# Redesigning a minibinder against a bacterial pyridoxamine 5'-phosphate oxidase domain protein

The starting design was a 64-residue minibinder that laid a strand, a helix and an acidic loop against a bacterial pyridoxamine 5'-phosphate oxidase N-terminal domain-containing protein. All structures and binding effects here are model predictions, and experiments might show otherwise.

Target sequence: MASWDQFETDCPDLAHLARERFGASELVMLGTLRKNGWPRITPIEYAFWEGEFVLGGMWQSRKMVDLLRDPRCAIHSTTTNKNGQEGDVKLYGRAIPLAPEREPAYWQHIFETMNFRPAGPAHVFTIDIESAGYVRFTPEGEQHTLTWPGGKWRRTHAP

Starting binder: MKVKSFDFYGYKLSVYEVGDGTYAVVNADGNVLFAFESNDLDSAIRHLLSFIDDDDVDFLLLKR

Structure prediction before any mutation:
């Protein structure tokens, strides 16, 4: 389990790719677990703040309540093209509620960067990362993958 | 005072300024969903859709 900074230190190539892919649309797709065990996938804005990957959302929203019940989550880059050349990034981990005393500083940071902050209660989580992966395809059809833990590139020719 | 309205999956949402730089988002039934602060409402509106959460999109889509 790693903070964003620890993950970036451990696997800088994958963290770089994650920053690129998440930054392309400024959104990530968040996968959470519903009460009945069915998946939920929603787009969400994110932030890098004080060495953490951070998610925030409306008080008692369904995706936030999912994380309060079961912290396991997946975070996936968006995609614009089926050729796979931009690649995709996925993080798997646990959403940890931000300590309440840190929330004012976080929301001040968000206000400074996005000119927006909640005027009442909201949920904020940091992500502890357990594993990550990246997959892309070359124009020649090769599949390139990078995974963490392990941090090794693999390539396979497409059939 | 109402300053903006927009469509969210077929539901009309309204934004009211309730203080200097403070806004409330209200649904068609008159319920306040949340409030936020901003110095630039037009910039802030971009962030509302991902912050506001009603993840039962299938239900919302069927109402269209």

The binder's fourth strand paired backbone to backbone with a target loop, A35 with target A119 and E37 with target R117. Binder residues F34, F36, A44, H47, L48 and F51 surrounded target F116. Beyond the helix, binder D55 formed a salt bridge with target R40, and binder D56 with target R34 and R62.

Each mutant was compared with its parent sequence, the best design up to that point. Residues belong to the binder unless labelled as the target's.

## 1. E37->I + A44->Q

E37 had formed a salt bridge with target R117, and A44, in the helix, had rested against target F116. The changes rendered the binder far less potent in the prediction. No reliable pose emerged, but losing the charge pair and crowding target F116 were both plausible causes.

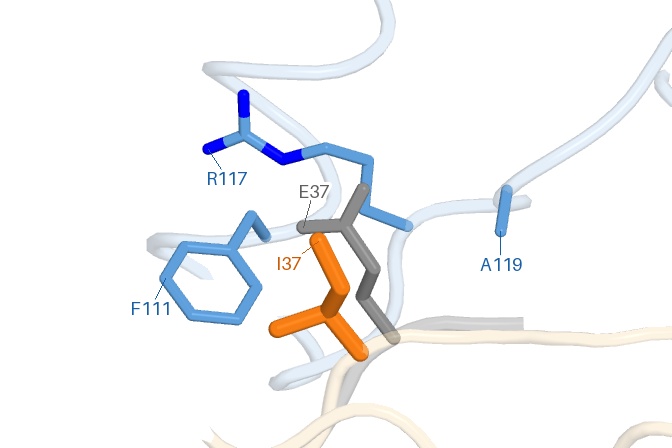
E37->I near target F111, R117 and A119, with the old side chain gray, the new one orange and target residues blue. Only one of the repeated predictions is pictured each time, with dashes for its possible hydrogen bonds; the description keeps to bonds found in a majority of the models.

## 2. D40->E + F51->L

Loop residue D40 had grazed target N115, while the helix's F51 had nestled among target G57, M58, F116 and P118. The predicted consequence was that binding worsened. The mutant could not be placed with confidence; leucine may have underfilled the ring's space.

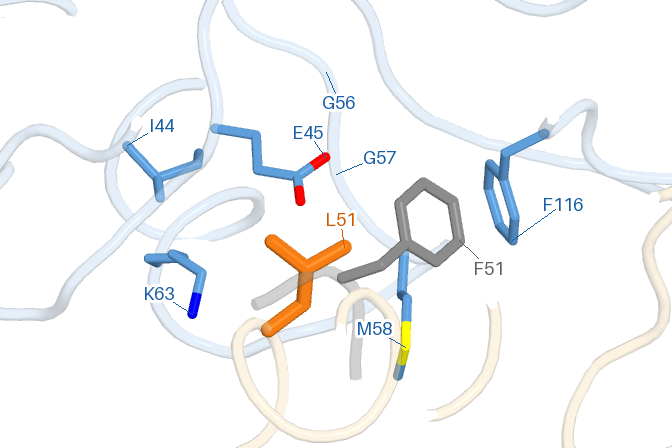
F51->L with target G57, M58, K63 and F116.

## 3. A44->G + L61->H

A44 had leaned on target F116, and loop residue L61 had made no lasting contact. This pair was likely an improvement, by the model's estimate, and was carried forward. G44 only brushed target N115 and F116, while F51 reached target W107, D53 gained a salt bridge with target K63, and the D55 backbone hydrogen-bonded to target R62. Removing the methyl group may have let the helix settle differently, although neither change was tested alone.

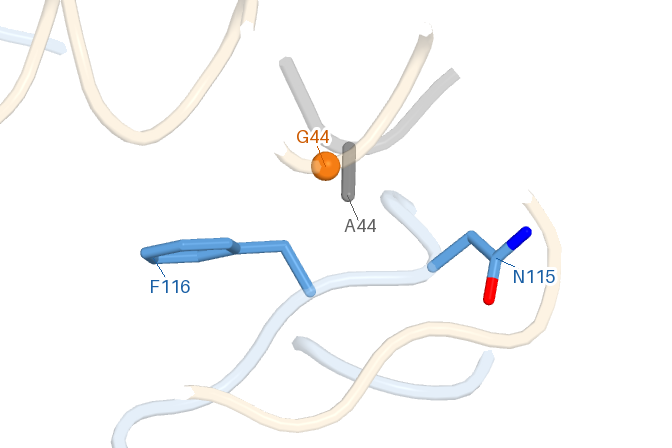
A44->G beside target N115 and F116.

## 4. S38->H + N39->L

In the loop after the fourth strand, S38 had hydrogen-bonded to the backbone of target N115, and N39 had bonded to that residue through its own backbone. Given these changes, the mutant was expected to fall far short of the parent sequence. Its pose was uncertain. Perhaps this snug, polar turn could not accommodate a ring and a hydrophobic side chain.

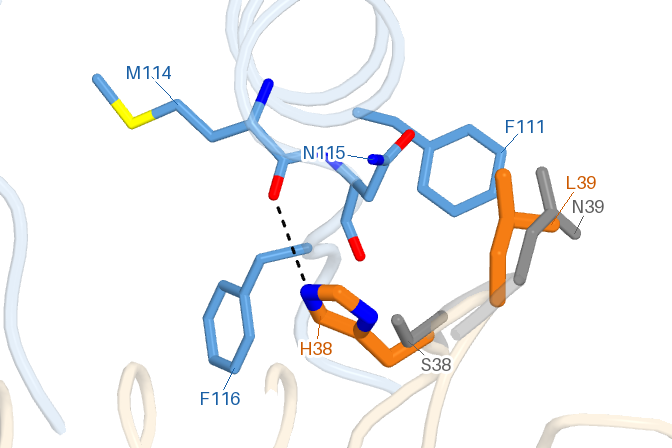
S38->H + N39->L with target F111, M114, N115 and F116.

## 5. F34->L + N39->K

F34, on the fourth strand, had lain against target M58, F116 and P118, and the N39 backbone had bonded to target N115. What this mutant did to predicted binding was improve it, and it became the parent sequence. K39 kept the backbone bond and lay against target F111, while L34 only skimmed target M58. S38 and S43 gained hydrogen bonds to target N115, though F51 left target W107. Lysine's long aliphatic stem may have suited the aromatic ring, but the smaller residue at 34 could also have helped.

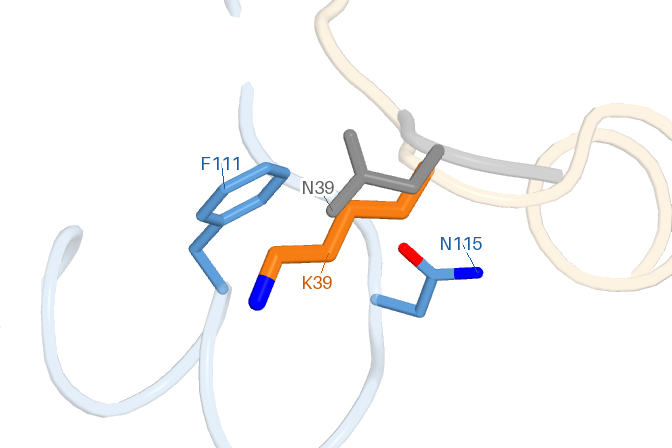
N39->K beside target F111 and N115.

## 6. F51->W + D56->E

F51 had occupied the hollow formed by target G57, M58, F116 and P118, and D56 had by now only grazed target R62. The changes left the binder less potent in the model. Yet W51 kept those neighbours and added target W107, and E56 reached target M58, S61 and the backbone of target R62. S50 gained a hydrogen bond to target E45 as S38 lost one to target N115. These contacts did not readily explain the decline.

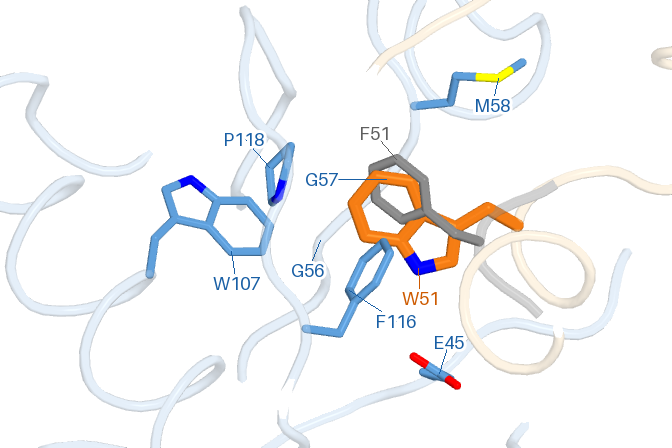
F51->W among target G57, M58, W107, F116 and P118.

## 7. H47->E + D56->Q

H47, in the helix, had hydrogen-bonded to target E45 and the backbone of target M114 while touching target F116; D56 had lightly met target R62. The computed consequence was much worse binding. No dependable pose resulted. Glutamate at 47 would have faced the acidic target E45, so repulsion was a likely contributor.

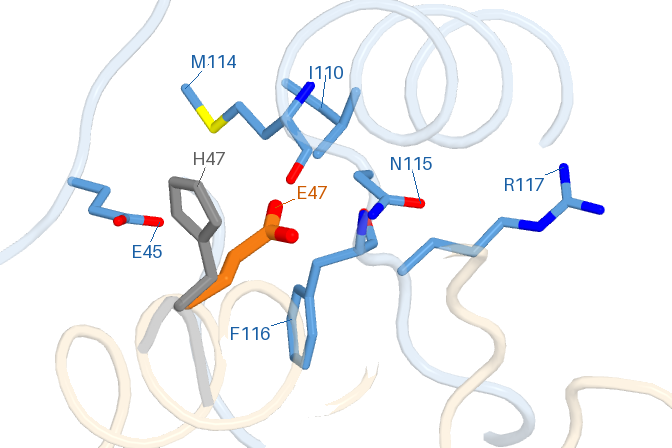
H47->E, overlaid on the parent's pose, with target E45, M114 and F116.

## 8. L34->M + A35->K

L34 had skimmed target M58, and A35 had paired through its backbone with target A119. The pair was likely a wash for predicted binding and was not kept. M34 packed against target M58 and P118, and K35 kept its backbone bond while leaning on target A119. S38 lost a hydrogen bond to target N115, possibly offsetting the added packing.

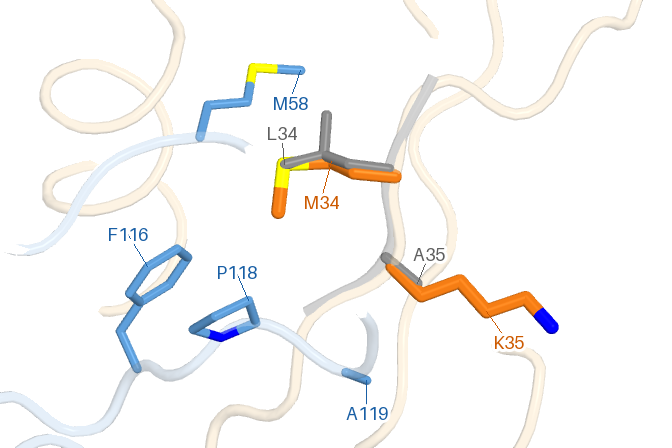
L34->M + A35->K with target M58, F116, P118 and A119.

## 9. S43->I + S50->I

Both serines sat in the helix, where S43 had hydrogen-bonded to target N115 and S50 had touched target E45. With two isoleucines, the mutant was expected to surpass the parent sequence, which it replaced. I50 spread across target L27, I44 and E45, and D54 gained contact with target S61. I43 gave up the hydrogen bond and only brushed target M114 and N115. Covering the hydrophobic patch from position 50 seemed the likelier benefit, though the changes were not separated.

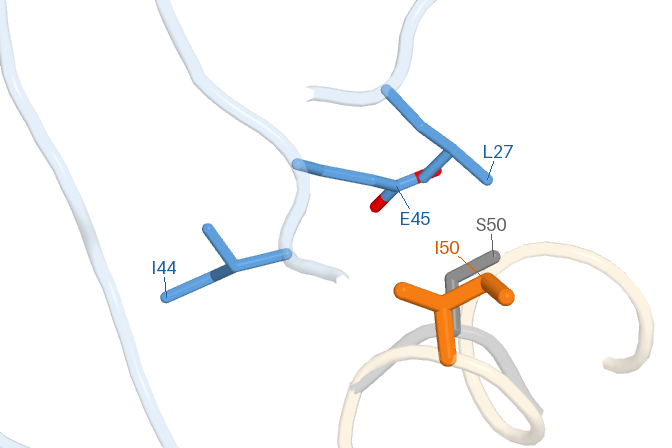
S50->I with target L27, I44 and E45.

## 10. F36->K + F59->N

F36, on the fourth strand, had pressed against target F116, whereas loop residue F59 had no stable target partner. The effect on modelled binding was to reduce it sharply. No trustworthy pose was found. Putting a charge into the hydrophobic cluster was probably costly, and losing either ring might also have disturbed the binder's fold.

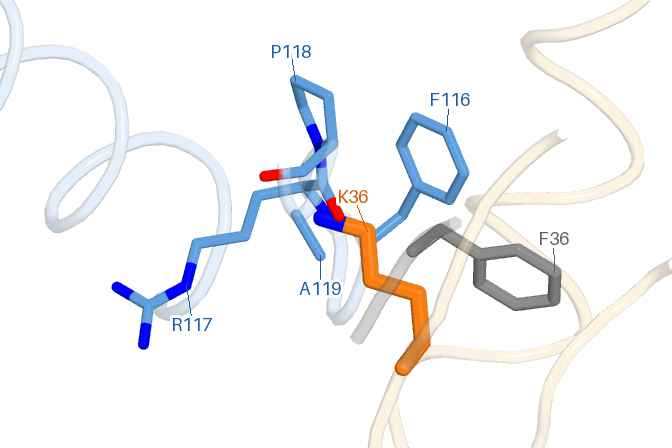
F36->K, overlaid on the parent's pose, with target F116, R117, P118 and A119.

## 11. S14->D + A35->K

S14, on the second strand, had no regular target contact, and A35 had paired with target A119. These changes rendered the binder neither more nor less potent in the prediction, and were dropped. D14 remained uninvolved and K35 retained the pairing, consistent with a bond that needed only backbone atoms.

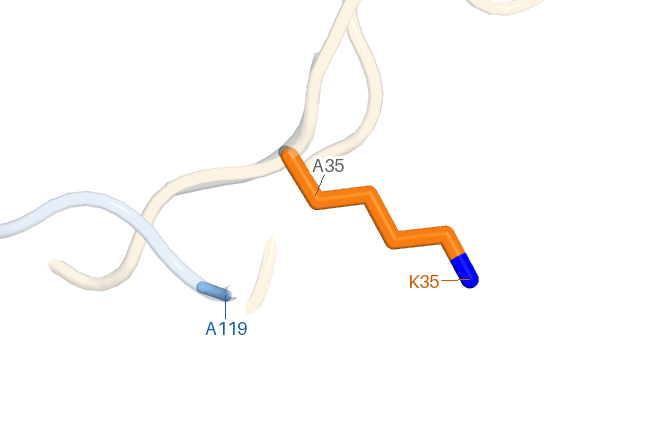
A35->K beside target A119.

## 12. A35->K + D56->E

A35 had bonded to the backbone of target A119, and in this parent sequence D56 had formed a salt bridge with target R62. Predicted binding held, and the parent sequence stayed. Both interactions survived, suggesting that either acid could reach the flexible arginine.

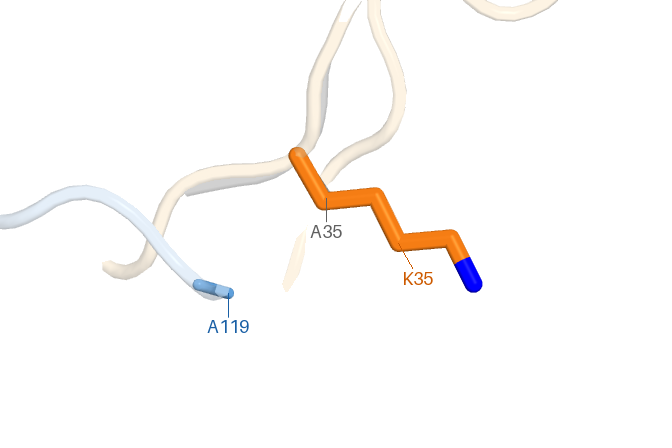
A35->K next to target A119.

## 13. T22->V + A35->K

T22, on the third strand, had made no persistent contact, while A35 had its backbone link to target A119. The model suggested a wash, so neither change was retained. V22 grazed target A119, and K35 rested on it with the link intact. Such peripheral packing apparently added little.

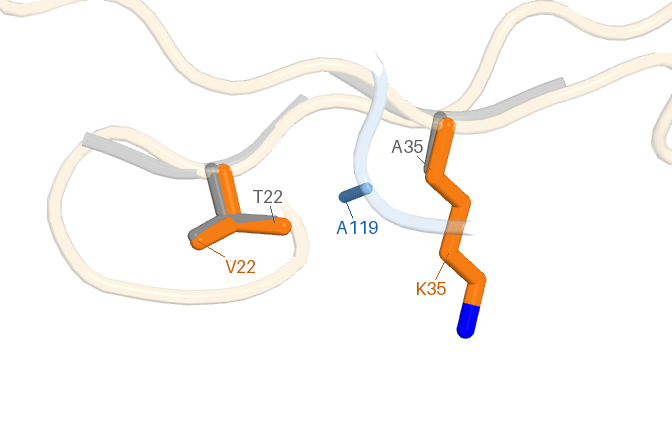
T22->V + A35->K around target A119.

## 14. R46->K + D56->E

Helix residue R46 had no steady partner on the target, and D56 had paired with target R62. The mutant was expected to roughly equal the parent sequence and was set aside. K46 stayed out of the interface, while E56 bridged to both target R34 and R62. The extra salt bridge may have been too exposed to water to matter.

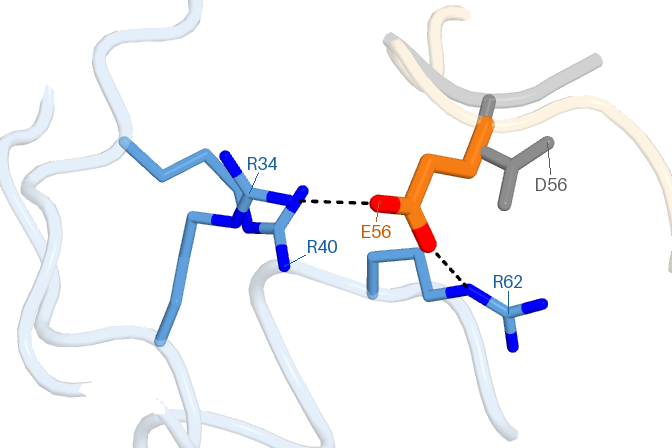
D56->E with target R34, R40 and R62.

## 15. F51->Q + F59->E

F51 had sat among target G57, M58, F116 and P118, and F59 had lacked a lasting contact. What the changes did to computed binding was reduce it greatly. Q51 hydrogen-bonded to the backbone of target M58 but packed only against target F116, and I50 slipped off target I44. E59 gained a salt bridge with target R62, which apparently could not make up for the lost hydrophobic packing.

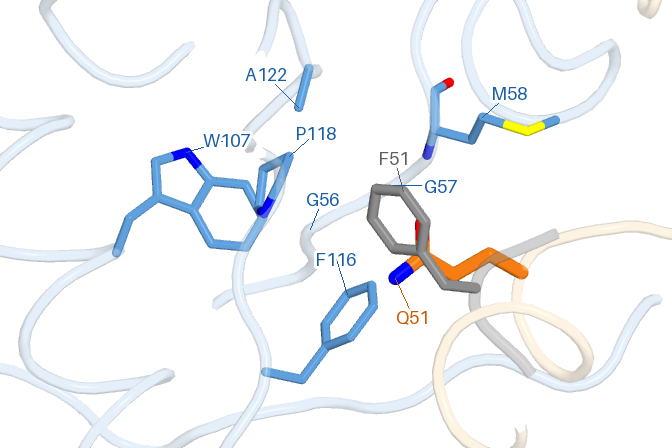
F51->Q among target G57, M58, W107, F116 and P118.

## 16. I50->M + F51->L

I50 had covered target L27, I44 and E45, next to F51 in its hollow. The changes made the binder far less potent, as modelled. M50 traded target I44 for target P43, and L51 touched target G57 and F116 but missed target M58 and P118. Both mutants carrying L51 had lost ground, which suggested that leucine was too small, although each had a second change.

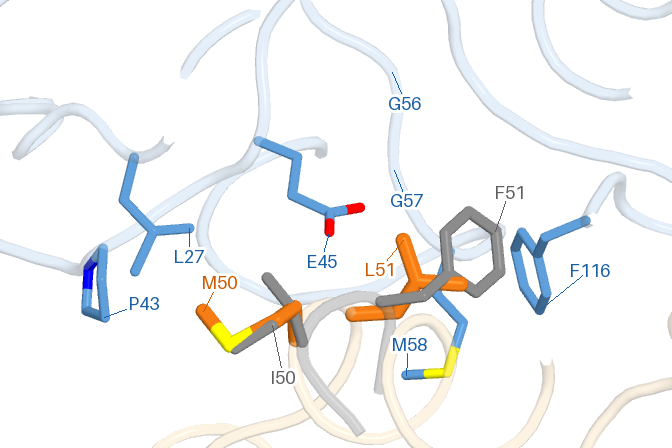
I50->M + F51->L with target L27, P43, E45, G57, M58 and F116.

## 17. K39->T + F59->K

K39 had lain against target F111 with its backbone bonded to target N115, and F59 had stayed out of steady contact. Predicted binding held, and the changes were not adopted. T39 kept the backbone bond and added a side-chain hydrogen bond to target N115, while K59 found no partner. The new bond may have balanced the loss of packing on target F111 from positions 37 and 39.

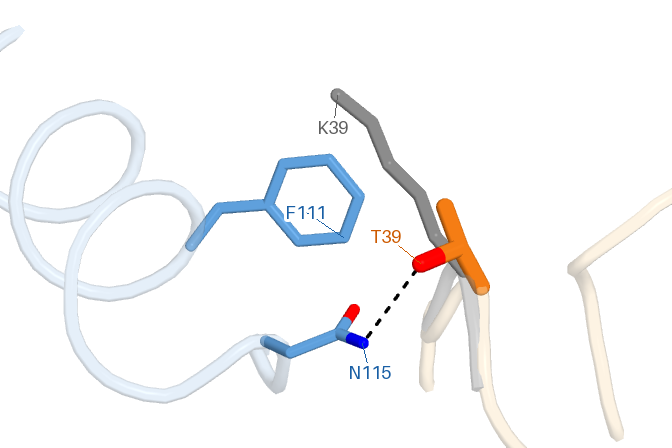
K39->T beside target F111 and N115.

## 18. K39->N + L48->A

K39 had engaged target F111 and N115, and L48, in the helix, had touched target F116. This pair was likely a wash in the model and was not carried forward. N39 kept only the backbone bond, and A48 still met target F116. L34 gained contact with target F116 and F51 with target G56 and W107, while I50 lost target I44. Neighbours may have compensated for the smaller side chain, and lysine at 39 appeared dispensable.

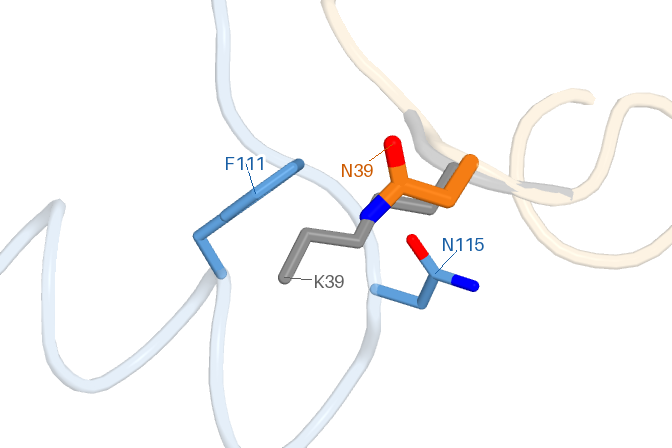
K39->N beside target F111 and N115.

## The final design and what the target wants

The best design was mutant 9, which carried F34->L + N39->K + S43->I + A44->G + S50->I + L61->H. It was predicted to bind far better than the starting design, with a confidently modelled interface.

Final binder: MKVKSFDFYGYKLSVYEVGDGTYAVVNADGNVLLAFESKDLDIGIRHLLIFIDDDDVDFLHLKR

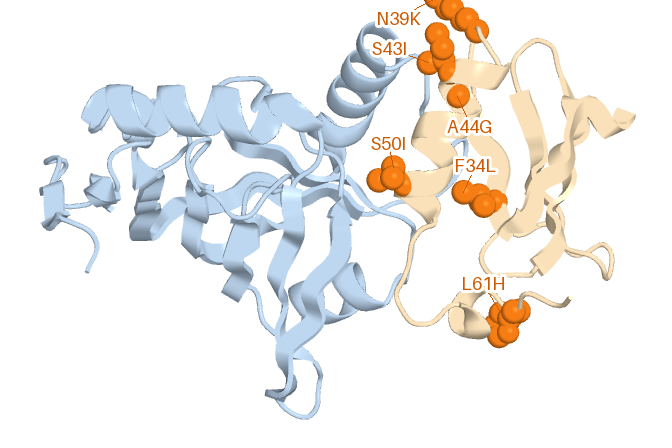
The final complex, with the target pale blue, the binder pale orange and side chains that differ from the start as orange spheres.

The predictions favored a hydrophobic cluster around target F116, built on binder F36 and F51. Phenylalanine looked the best fit at 51, since mutants with leucine, glutamine or tryptophan there all lost ground. Along the helix, they favored glycine at 44, a histidine at 47 that could hydrogen-bond to target E45, and isoleucine at 50 over target L27 and I44.

Around that core, the models favored backbone pairing from positions 35 and 37, glutamate at 37 for target R117, a small polar residue at 38 for target N115, and acids at 55 and 56 for target R40 and R62. Positions 34, 35, 39 and 48 tolerated some variation, and extra contacts at the rim brought little predicted gain.

The predictions argued against a charge at 36, an acid at 47, bulk at 38 or 44, and removal of the acid at 37. Because every mutant carried two changes, these single-position preferences remain inferences.